Mutating a minibinder against a SocA-like Panacea domain

The binder covered a mostly helical surface of its target, an antitoxin SocA-like Panacea domain-containing protein from Hyphomicrobiales. Hydrophobic side chains lined this patch, with polar and charged ones around it.

Target sequence: MPRHSPSSIANEFLKRRGSSEYPSQMYIQKLVAIANGWNLAINGEPLVNAAPQAWKNGPVFRQIWDFIKEGGHKGPSCEIADPVTGQIAIAHISGSEQDIIDHVWKKYRNYTPQQLSNLTHQANSPWAYAYFEKGRNAEIDTERTRQYYIKLALAGRSNLAEEQSLSAAGRINAA

Starting binder, 64 residues: MISFDEIDPKKASKKEILEAIEQFLKEHPDMSAKEAIKKMYAKFGERYSKIELFRFLLFLEFRQ

In silico complex, binder last:
């Protein structure tokens, strides 16, 4: 099965962080959601075996929430136990999934919680659609997630002609 | 390092092709994704589908 538990993917980031310092709960939730989004865009498949839910403060994987809510993240590297087995959740990730996780970590490791929120809470985000159109705690749609991260990847290259048109329209209106 | 213009698409490794595409994209920062895929497909279309080249482009843009 190519899809992994949210907790096992969270552990991939906690291992890379390598700190006894506990991250904020929403920090790890957002990293896993971001990694899932990039895997959808680049590898064409979900990274995780569960869709996140749209909570007020961002995307939430219920499995991770339940572990953290009970104070379970007290291990040496804040590793998360699988709730069924009681053992540390382990992902057997492929090389292409490894590439996603490594580059998500490299890209976002130094983002503040607010910068991560700015990415996940944009008005056109899959979170926003679920939260405002479907309701609180609604499942965040997988295809909307894929399209959002495709748009993020292309943001610097698309719309050169559109940007020029918008600049010209702005000058005309100001005149 | 093998340039996009000089690379042999039939003989080069996937890694070499990705490196050539990455350099090409960096040399053309104002090129649209649509135009970039068109040029990539013109060069590599016998070896890679448009979907595969699109995912190469997405990955290379993501990791910058």
């Amino acid at each position: 099965m190519p899809r992994h538990s949210p907790s096992s993917i969270a552990n991939e980031f906690l291992k890379r962080r390598g700190s006894s310092e506990y991250p904020s709960q929403m920090y790890i939730q957002k990293l896993v959601a971001i990694a899932n989004g990039w895997n959808l865009a680049i590898n064409g498949e979900p990274l995780v075996n569960a869709a996140p839910q749209a909570w007020k403060n961002g995307p939430v994987f219920r499995q991770i929430w339940d572990f953290i809510k009970e104070g379970g993240h007290k291990g040496p590297s804040c590793e998360i136990a699988d709730p069924v087995t009681g053992q540390i959740a382990i992902a057997h990730i492929s090389g292409s999934e490894q590439d996603i996780i490594d580059h998500v970590w490299k890209k976002y490791r130094n983002y503040t919680p607010q910068q991560l929120s700015n990415l996940t809470h944009q008005a056109n985000s899959p979170w926003a659609y679920a939260y405002f159109e479907k309701g609180r705690n609604a499942e965040i749609d997988t295809e909307r997630t894929r399209q959002y991260y495709i748009k993020l990847a292309l943001a610097g290259r698309s719309n050169l002609a559109e940007e020029q048109s918008l600049s010209a329209a702005g000058r005309i209106n100001a005149a | 390092m093998i340039s996009f213009d000089e690379i042999d698409p039939k003989k080069a490794s996937k890694k070499e092709i990705l490196e050539a595409i990455e350099q090409f994209l960096k040399e053309h920062p104002d090129m649209s994704a649509k135009e970039a895929i068109k040029k990539m497909y013109a060069k590599f279309g016998e070896r890679y589908s448009k979907i595969e080249l699109f995912r190469f482009l997405l990955f290379l843009e993501f990791r910058q």

Nothing was measured in a lab: every structure and every effect on binding was a computed prediction. A script chose the mutations, making each candidate from the running best.

At the start, the binder's third helix laid F54 and L58 against target L154, and R55, F59 and F62 against target I42. Its E61 formed a salt bridge with target R157, which also made backbone hydrogen bonds with binder L25, H28 and M31.

The first candidate was L58T, whose predicted binding was weaker than the starting design's. In the third helix, leucine had rested on target I150, A153 and L154, whereas the smaller, more polar threonine met A41 and I42. Binder L57 and E61 picked up L154, but apparently did not make up for the lost hydrophobic packing. L58 stayed.

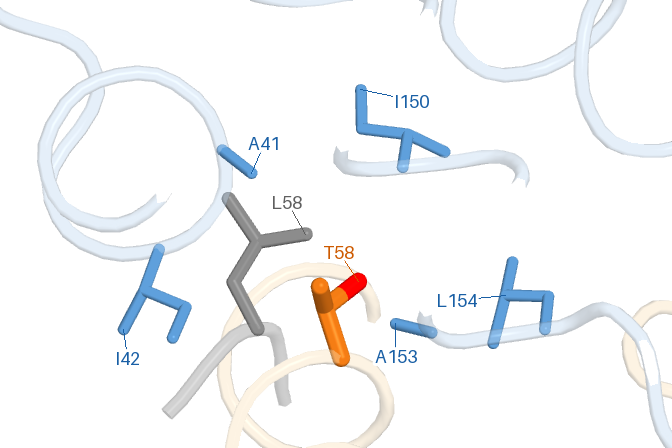
L58T near target A41, I42, I150, A153 and L154, with the old side chain gray, the new one orange and target residues blue. Dashes in these pictures mark polar contacts in a single prediction; the text counts only contacts that most of the models share.

As a variant of the running best, H28N was predicted to bind equally well. This loop position kept its hydrogen bond to target R157, plausibly because the bond used the backbone, which histidine and asparagine share. H28 was retained.

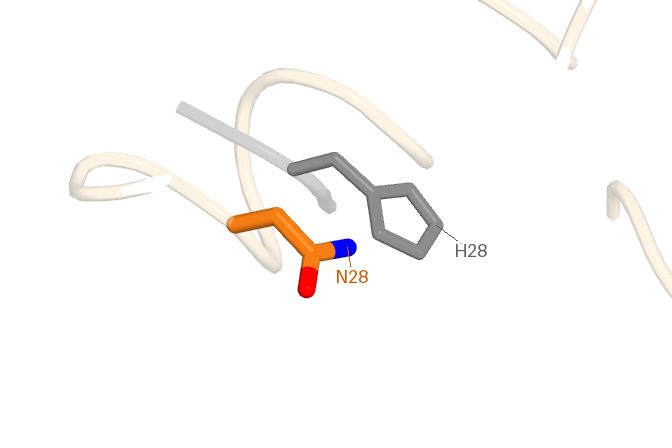
H28N, with no target residue close enough to draw.

For S32A with F59H, the computed verdict was much worse, and the complex could not be modelled reliably. Loop residue S32 had only grazed target R157, while F59 had packed against I42, D99 and H103. A smaller, more polar ring may have suited I42 poorly, though the serine could also have mattered. Both mutations were dropped.

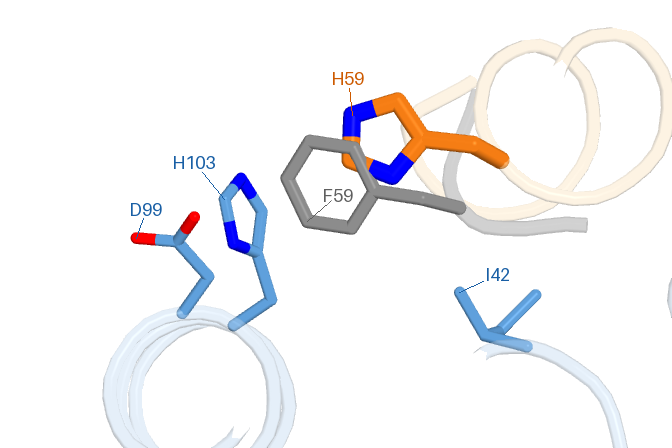
F59H with target I42, D99 and H103.

The pair L25F and M31L was predicted to reduce affinity and was set aside. In the first helix, F25 still leaned on target R157 but lacked the backbone hydrogen bond of L25, while L31 in the loop kept its own. Binder F59 also lost target H103. The bulkier ring may have disturbed the fit around R157, but neither mutation was tested alone.

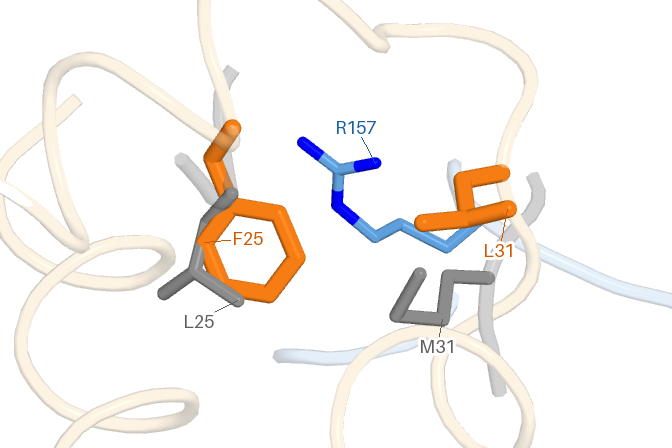
L25F and M31L with target R157.

With D30E and F56M, predicted binding was stronger than for the running best. Neither the loop position 30 nor the third-helix position 56 held a steady contact with the target, before or after, so the contacts did not explain the gain. Both were carried forward.

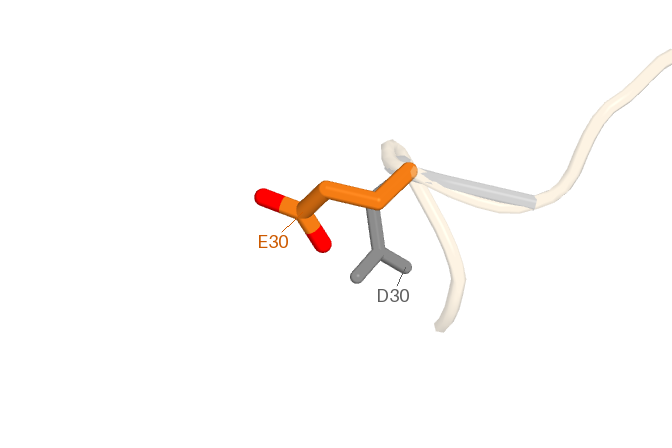
D30E, with the earlier binder overlaid on the new pose and no target residue close enough to draw.

The variant combining E35K and R55Y was modelled as a far weaker binder and was discarded. In the second helix, K35 lost the glutamate's faint contact with target E162. Binder R55 had lain against target I42 and N43, but tyrosine merely brushed that area. Binder F62 gained target I100 while F59 lost H103. A rigid ring may have followed this edge less well than flexible arginine, although the charge reversal could have contributed.

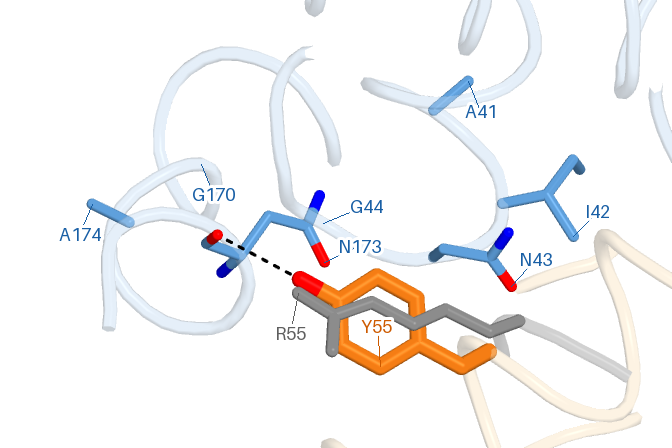
R55Y with target A41, I42, N43, G44 and N173.

In a word, the prediction for F59W was better. Tryptophan kept the phenylalanine's contacts with target I42, D99 and H103 and also reached I100. The larger ring probably covered more hydrophobic surface, which also fitted the earlier failure of the histidine-containing pair. W59 joined the running best.

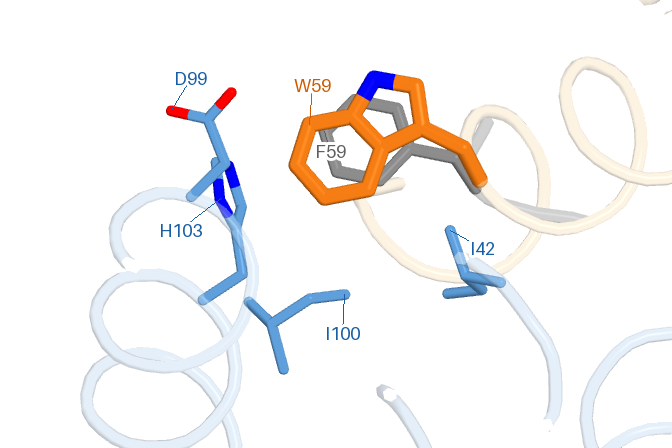
F59W with target I42, D99, I100 and H103.

K34R was computed to be affinity-neutral. Both side chains lay against target E162 from the second helix, and one long, positive residue apparently served as well as another beside this acid. K34 remained.

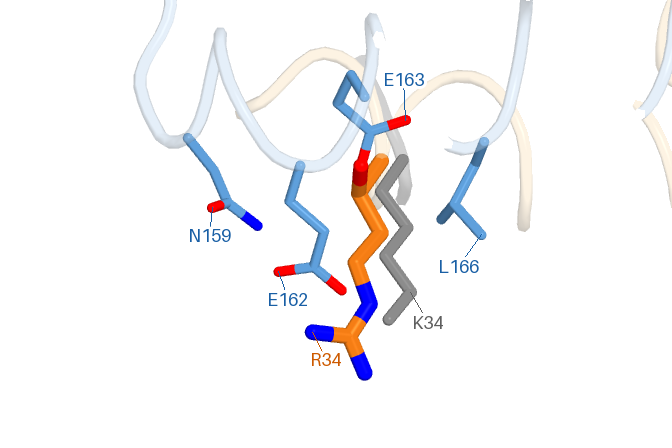
K34R with target N159, E162, E163 and L166.

For L25E with R55V, predicted binding fell far below the running best, and no dependable binding geometry emerged. Glutamate put a charge where leucine had packed against target R157, and valine offered much less reach than the arginine that had covered target I42. Either could have been responsible, and neither was kept.

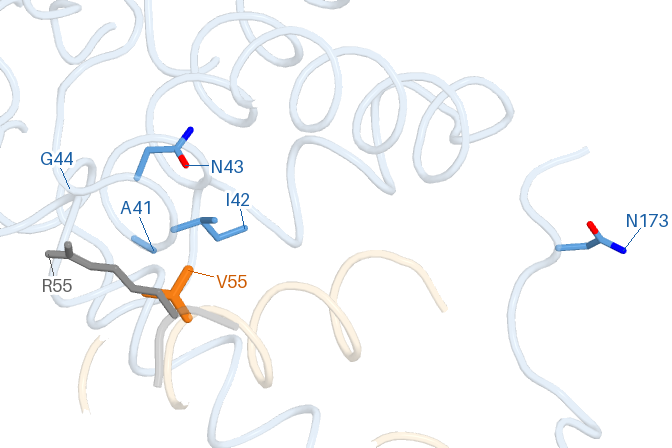
R55V with target A41, I42, N43, G44 and N173.

Together, F54L and L58T made a binder predicted to be stronger than the running best. F54 had touched target I150, L154 and I172, whereas leucine kept only I150. T58 again settled on target A41 and I42, giving up I150, A153 and L154. Elsewhere, binder L57 gained target L154, R55 gained G44, and A33 formed a backbone-to-backbone hydrogen bond with R157.

L58T alone had lost ground in the starting design, so its effect seemed to depend on context. Shrinking both residues, a helical turn apart, may have let the binder seat more snugly, though the intervening mutations could also have played a part. Both were carried forward.

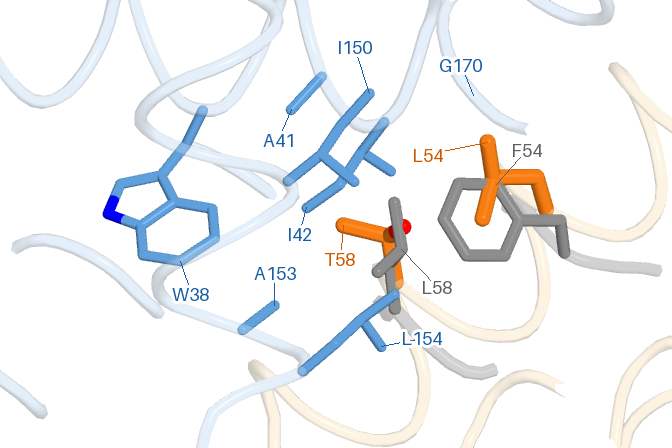
F54L and L58T with target A41, I42, I150, A153 and L154.

The computed result for P29Y with R55F was much worse. Loop position 29 only skimmed target R157 with either side chain. F55 kept target I42 and G44 and added A41, while binder E61 lost L154. The contacts gave little account of so large a drop, which might have reflected losing the arginine's charge or the proline's restraint on the loop. The pair was rejected.

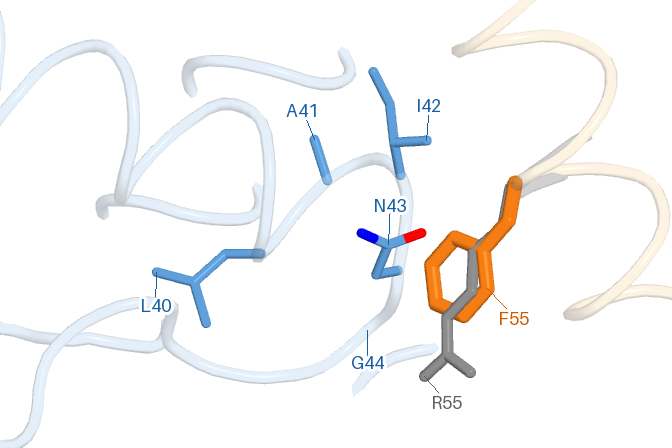
R55F with target L40, A41, I42, N43 and G44.

E16Q was predicted to leave affinity about the same and was not adopted. This first-helix position had no lasting target contact in either form, so its charge probably mattered little. Binder K34 lost its packing on target E162 at no evident cost.

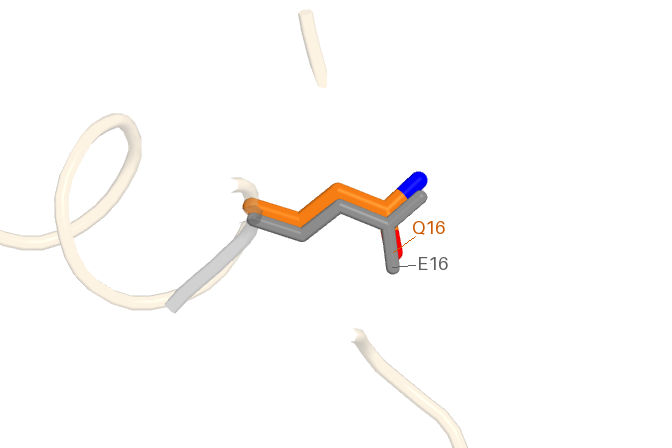
E16Q, with no target residue near enough to show.

Binding for K50E also seemed level with the running best in the prediction. Neither side chain engaged the target steadily from this spot on the third helix, which may explain why reversing the charge was tolerated. K50 stayed.

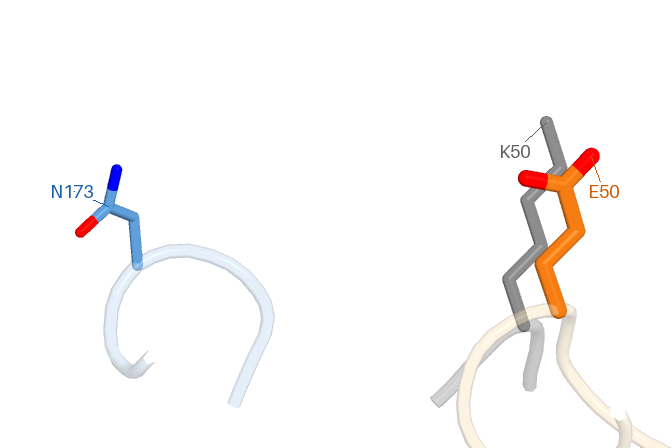
K50E with target N173.

The candidate carrying I51A and T58L was expected to bind far more weakly and was dropped. Leucine returned to target I150, A153 and L154, but binder L54 lost I150, R55 traded G44 for N43, and the bond from A33 to R157 disappeared. This suggested that leucine undid the new seating. However, I51 could have supported the binder's own fold despite having no steady target contact.

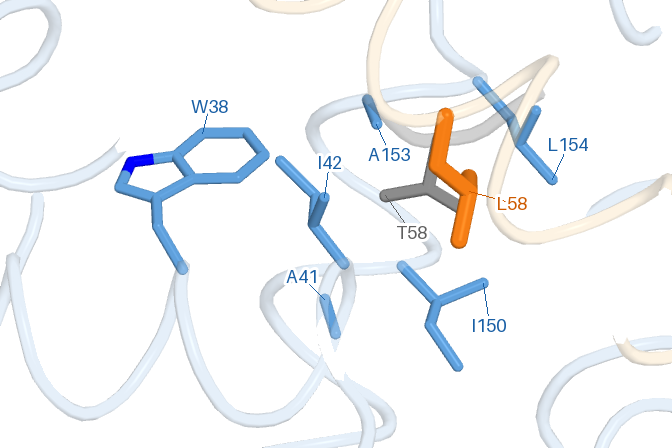
T58L with target W38, A41, I42, I150, A153 and L154.

For I51A with R63D, the predicted outcome was again much worse. A51 barely reached target R171. Near the binder's end, D63 kept the arginine's packing on target H103 and added a hydrogen bond, while R55 lost G44. The extra bond did not rescue the pair, and I51A, shared with the previous candidate, became a suspect without being isolated. Neither mutation was kept.

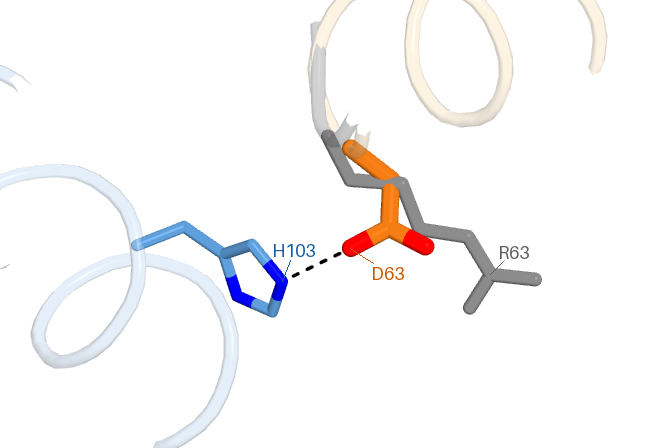
R63D with target H103.

S32G with L54F was modelled as sharply affinity-reducing and was discarded. G32 lost the serine's slight contact with target E162. F54 regained target L154, but binder A33 lost it, and R55 again traded G44 for N43. The ring may have crowded this part of the interface, or glycine may have loosened the loop.

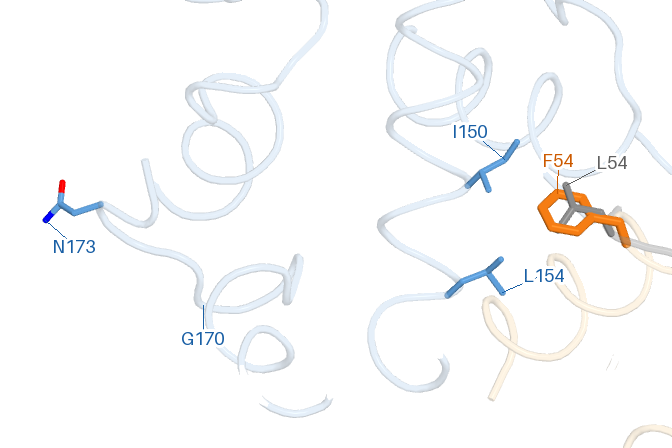
L54F with target I150, L154, G170 and N173.

With S32W and K34Y, predicted binding was lower than for the running best. W32 packed on target N159 and E162, and Y34 preserved the lysine's packing and backbone hydrogen bond with E162, but binder R63 lost H103. Aromatic bulk may have been a poor exchange for a small polar residue and a positive charge beside this acidic spot. S32 and K34 remained.

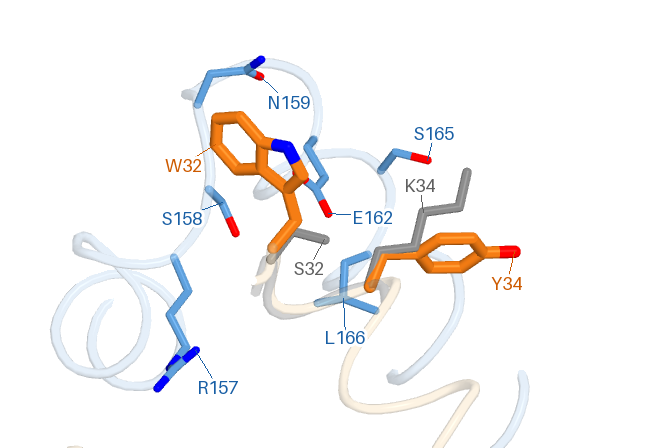
S32W and K34Y with target R157, N159, E162 and L166.

As a variant of the running best, E61K was a weaker predicted binder and was rejected. Glutamate had lain along target A153, L154 and R157 and formed the salt bridge, whereas lysine touched only A153. Binder L25 and H28 also lost their hold on R157, which a new backbone hydrogen bond from F62 to target K107 did not offset. The acid probably held the arginine in place for the neighboring backbone, while lysine would repel it.

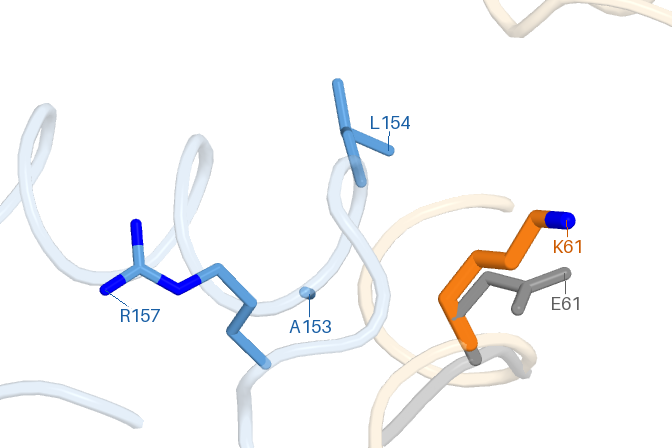
E61K with target A153, L154 and R157.

For T58A with E61A, the computed verdict was much worse. A58 only grazed target A41, I42 and A153, and A61 barely met A153, leaving no salt bridge. Binder L54 gained target L154, but the two methyl groups probably left too much surface uncovered. Both mutations were dropped.

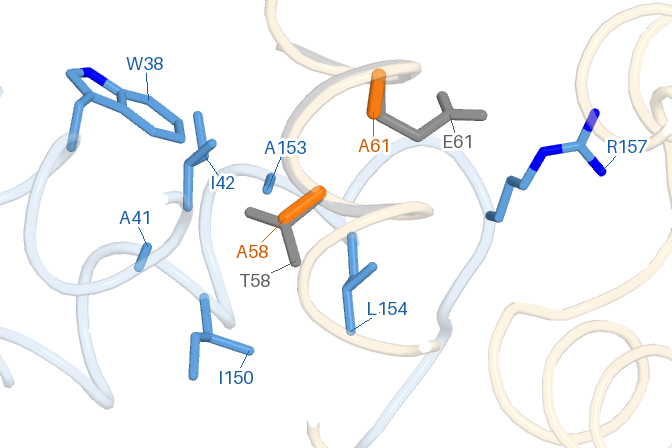
T58A and E61A with target A41, I42, A153, L154 and R157.

The best design overall carried D30E, F54L, F56M, L58T and F59W. Its interface was modelled with confidence, and its predicted binding was far stronger than at the start.

Final binder: MISFDEIDPKKASKKEILEAIEQFLKEHPEMSAKEAIKKMYAKFGERYSKIELLRMLTWLEFRQ

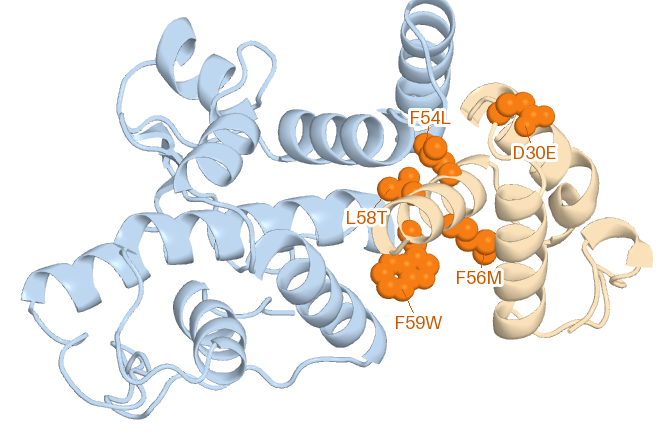
The final complex, with the target pale blue, the binder pale orange and side chains that differ from the start as orange spheres.

Against this target, the predictions favored a large aromatic at binder position 59, covering target I42, I100 and H103. Beside it, F62 lay against target W38, V104 and K107, though it was never varied. They favored an acid at 61 for target R157, which was also held by the backbone of binder L25, H28, M31 and A33. Leucine at 54 and threonine at 58 were favored as a pair, with L57 covering target L154, and either lysine or arginine suited position 34 beside target E162.

The predictions argued against a positive charge at 61, alanines at both 58 and 61, and threonine at 58 without the accompanying changes. They also supported keeping L25, S32, I51 and R55, more tentatively, since every candidate that replaced one of them lost ground but also carried a second mutation.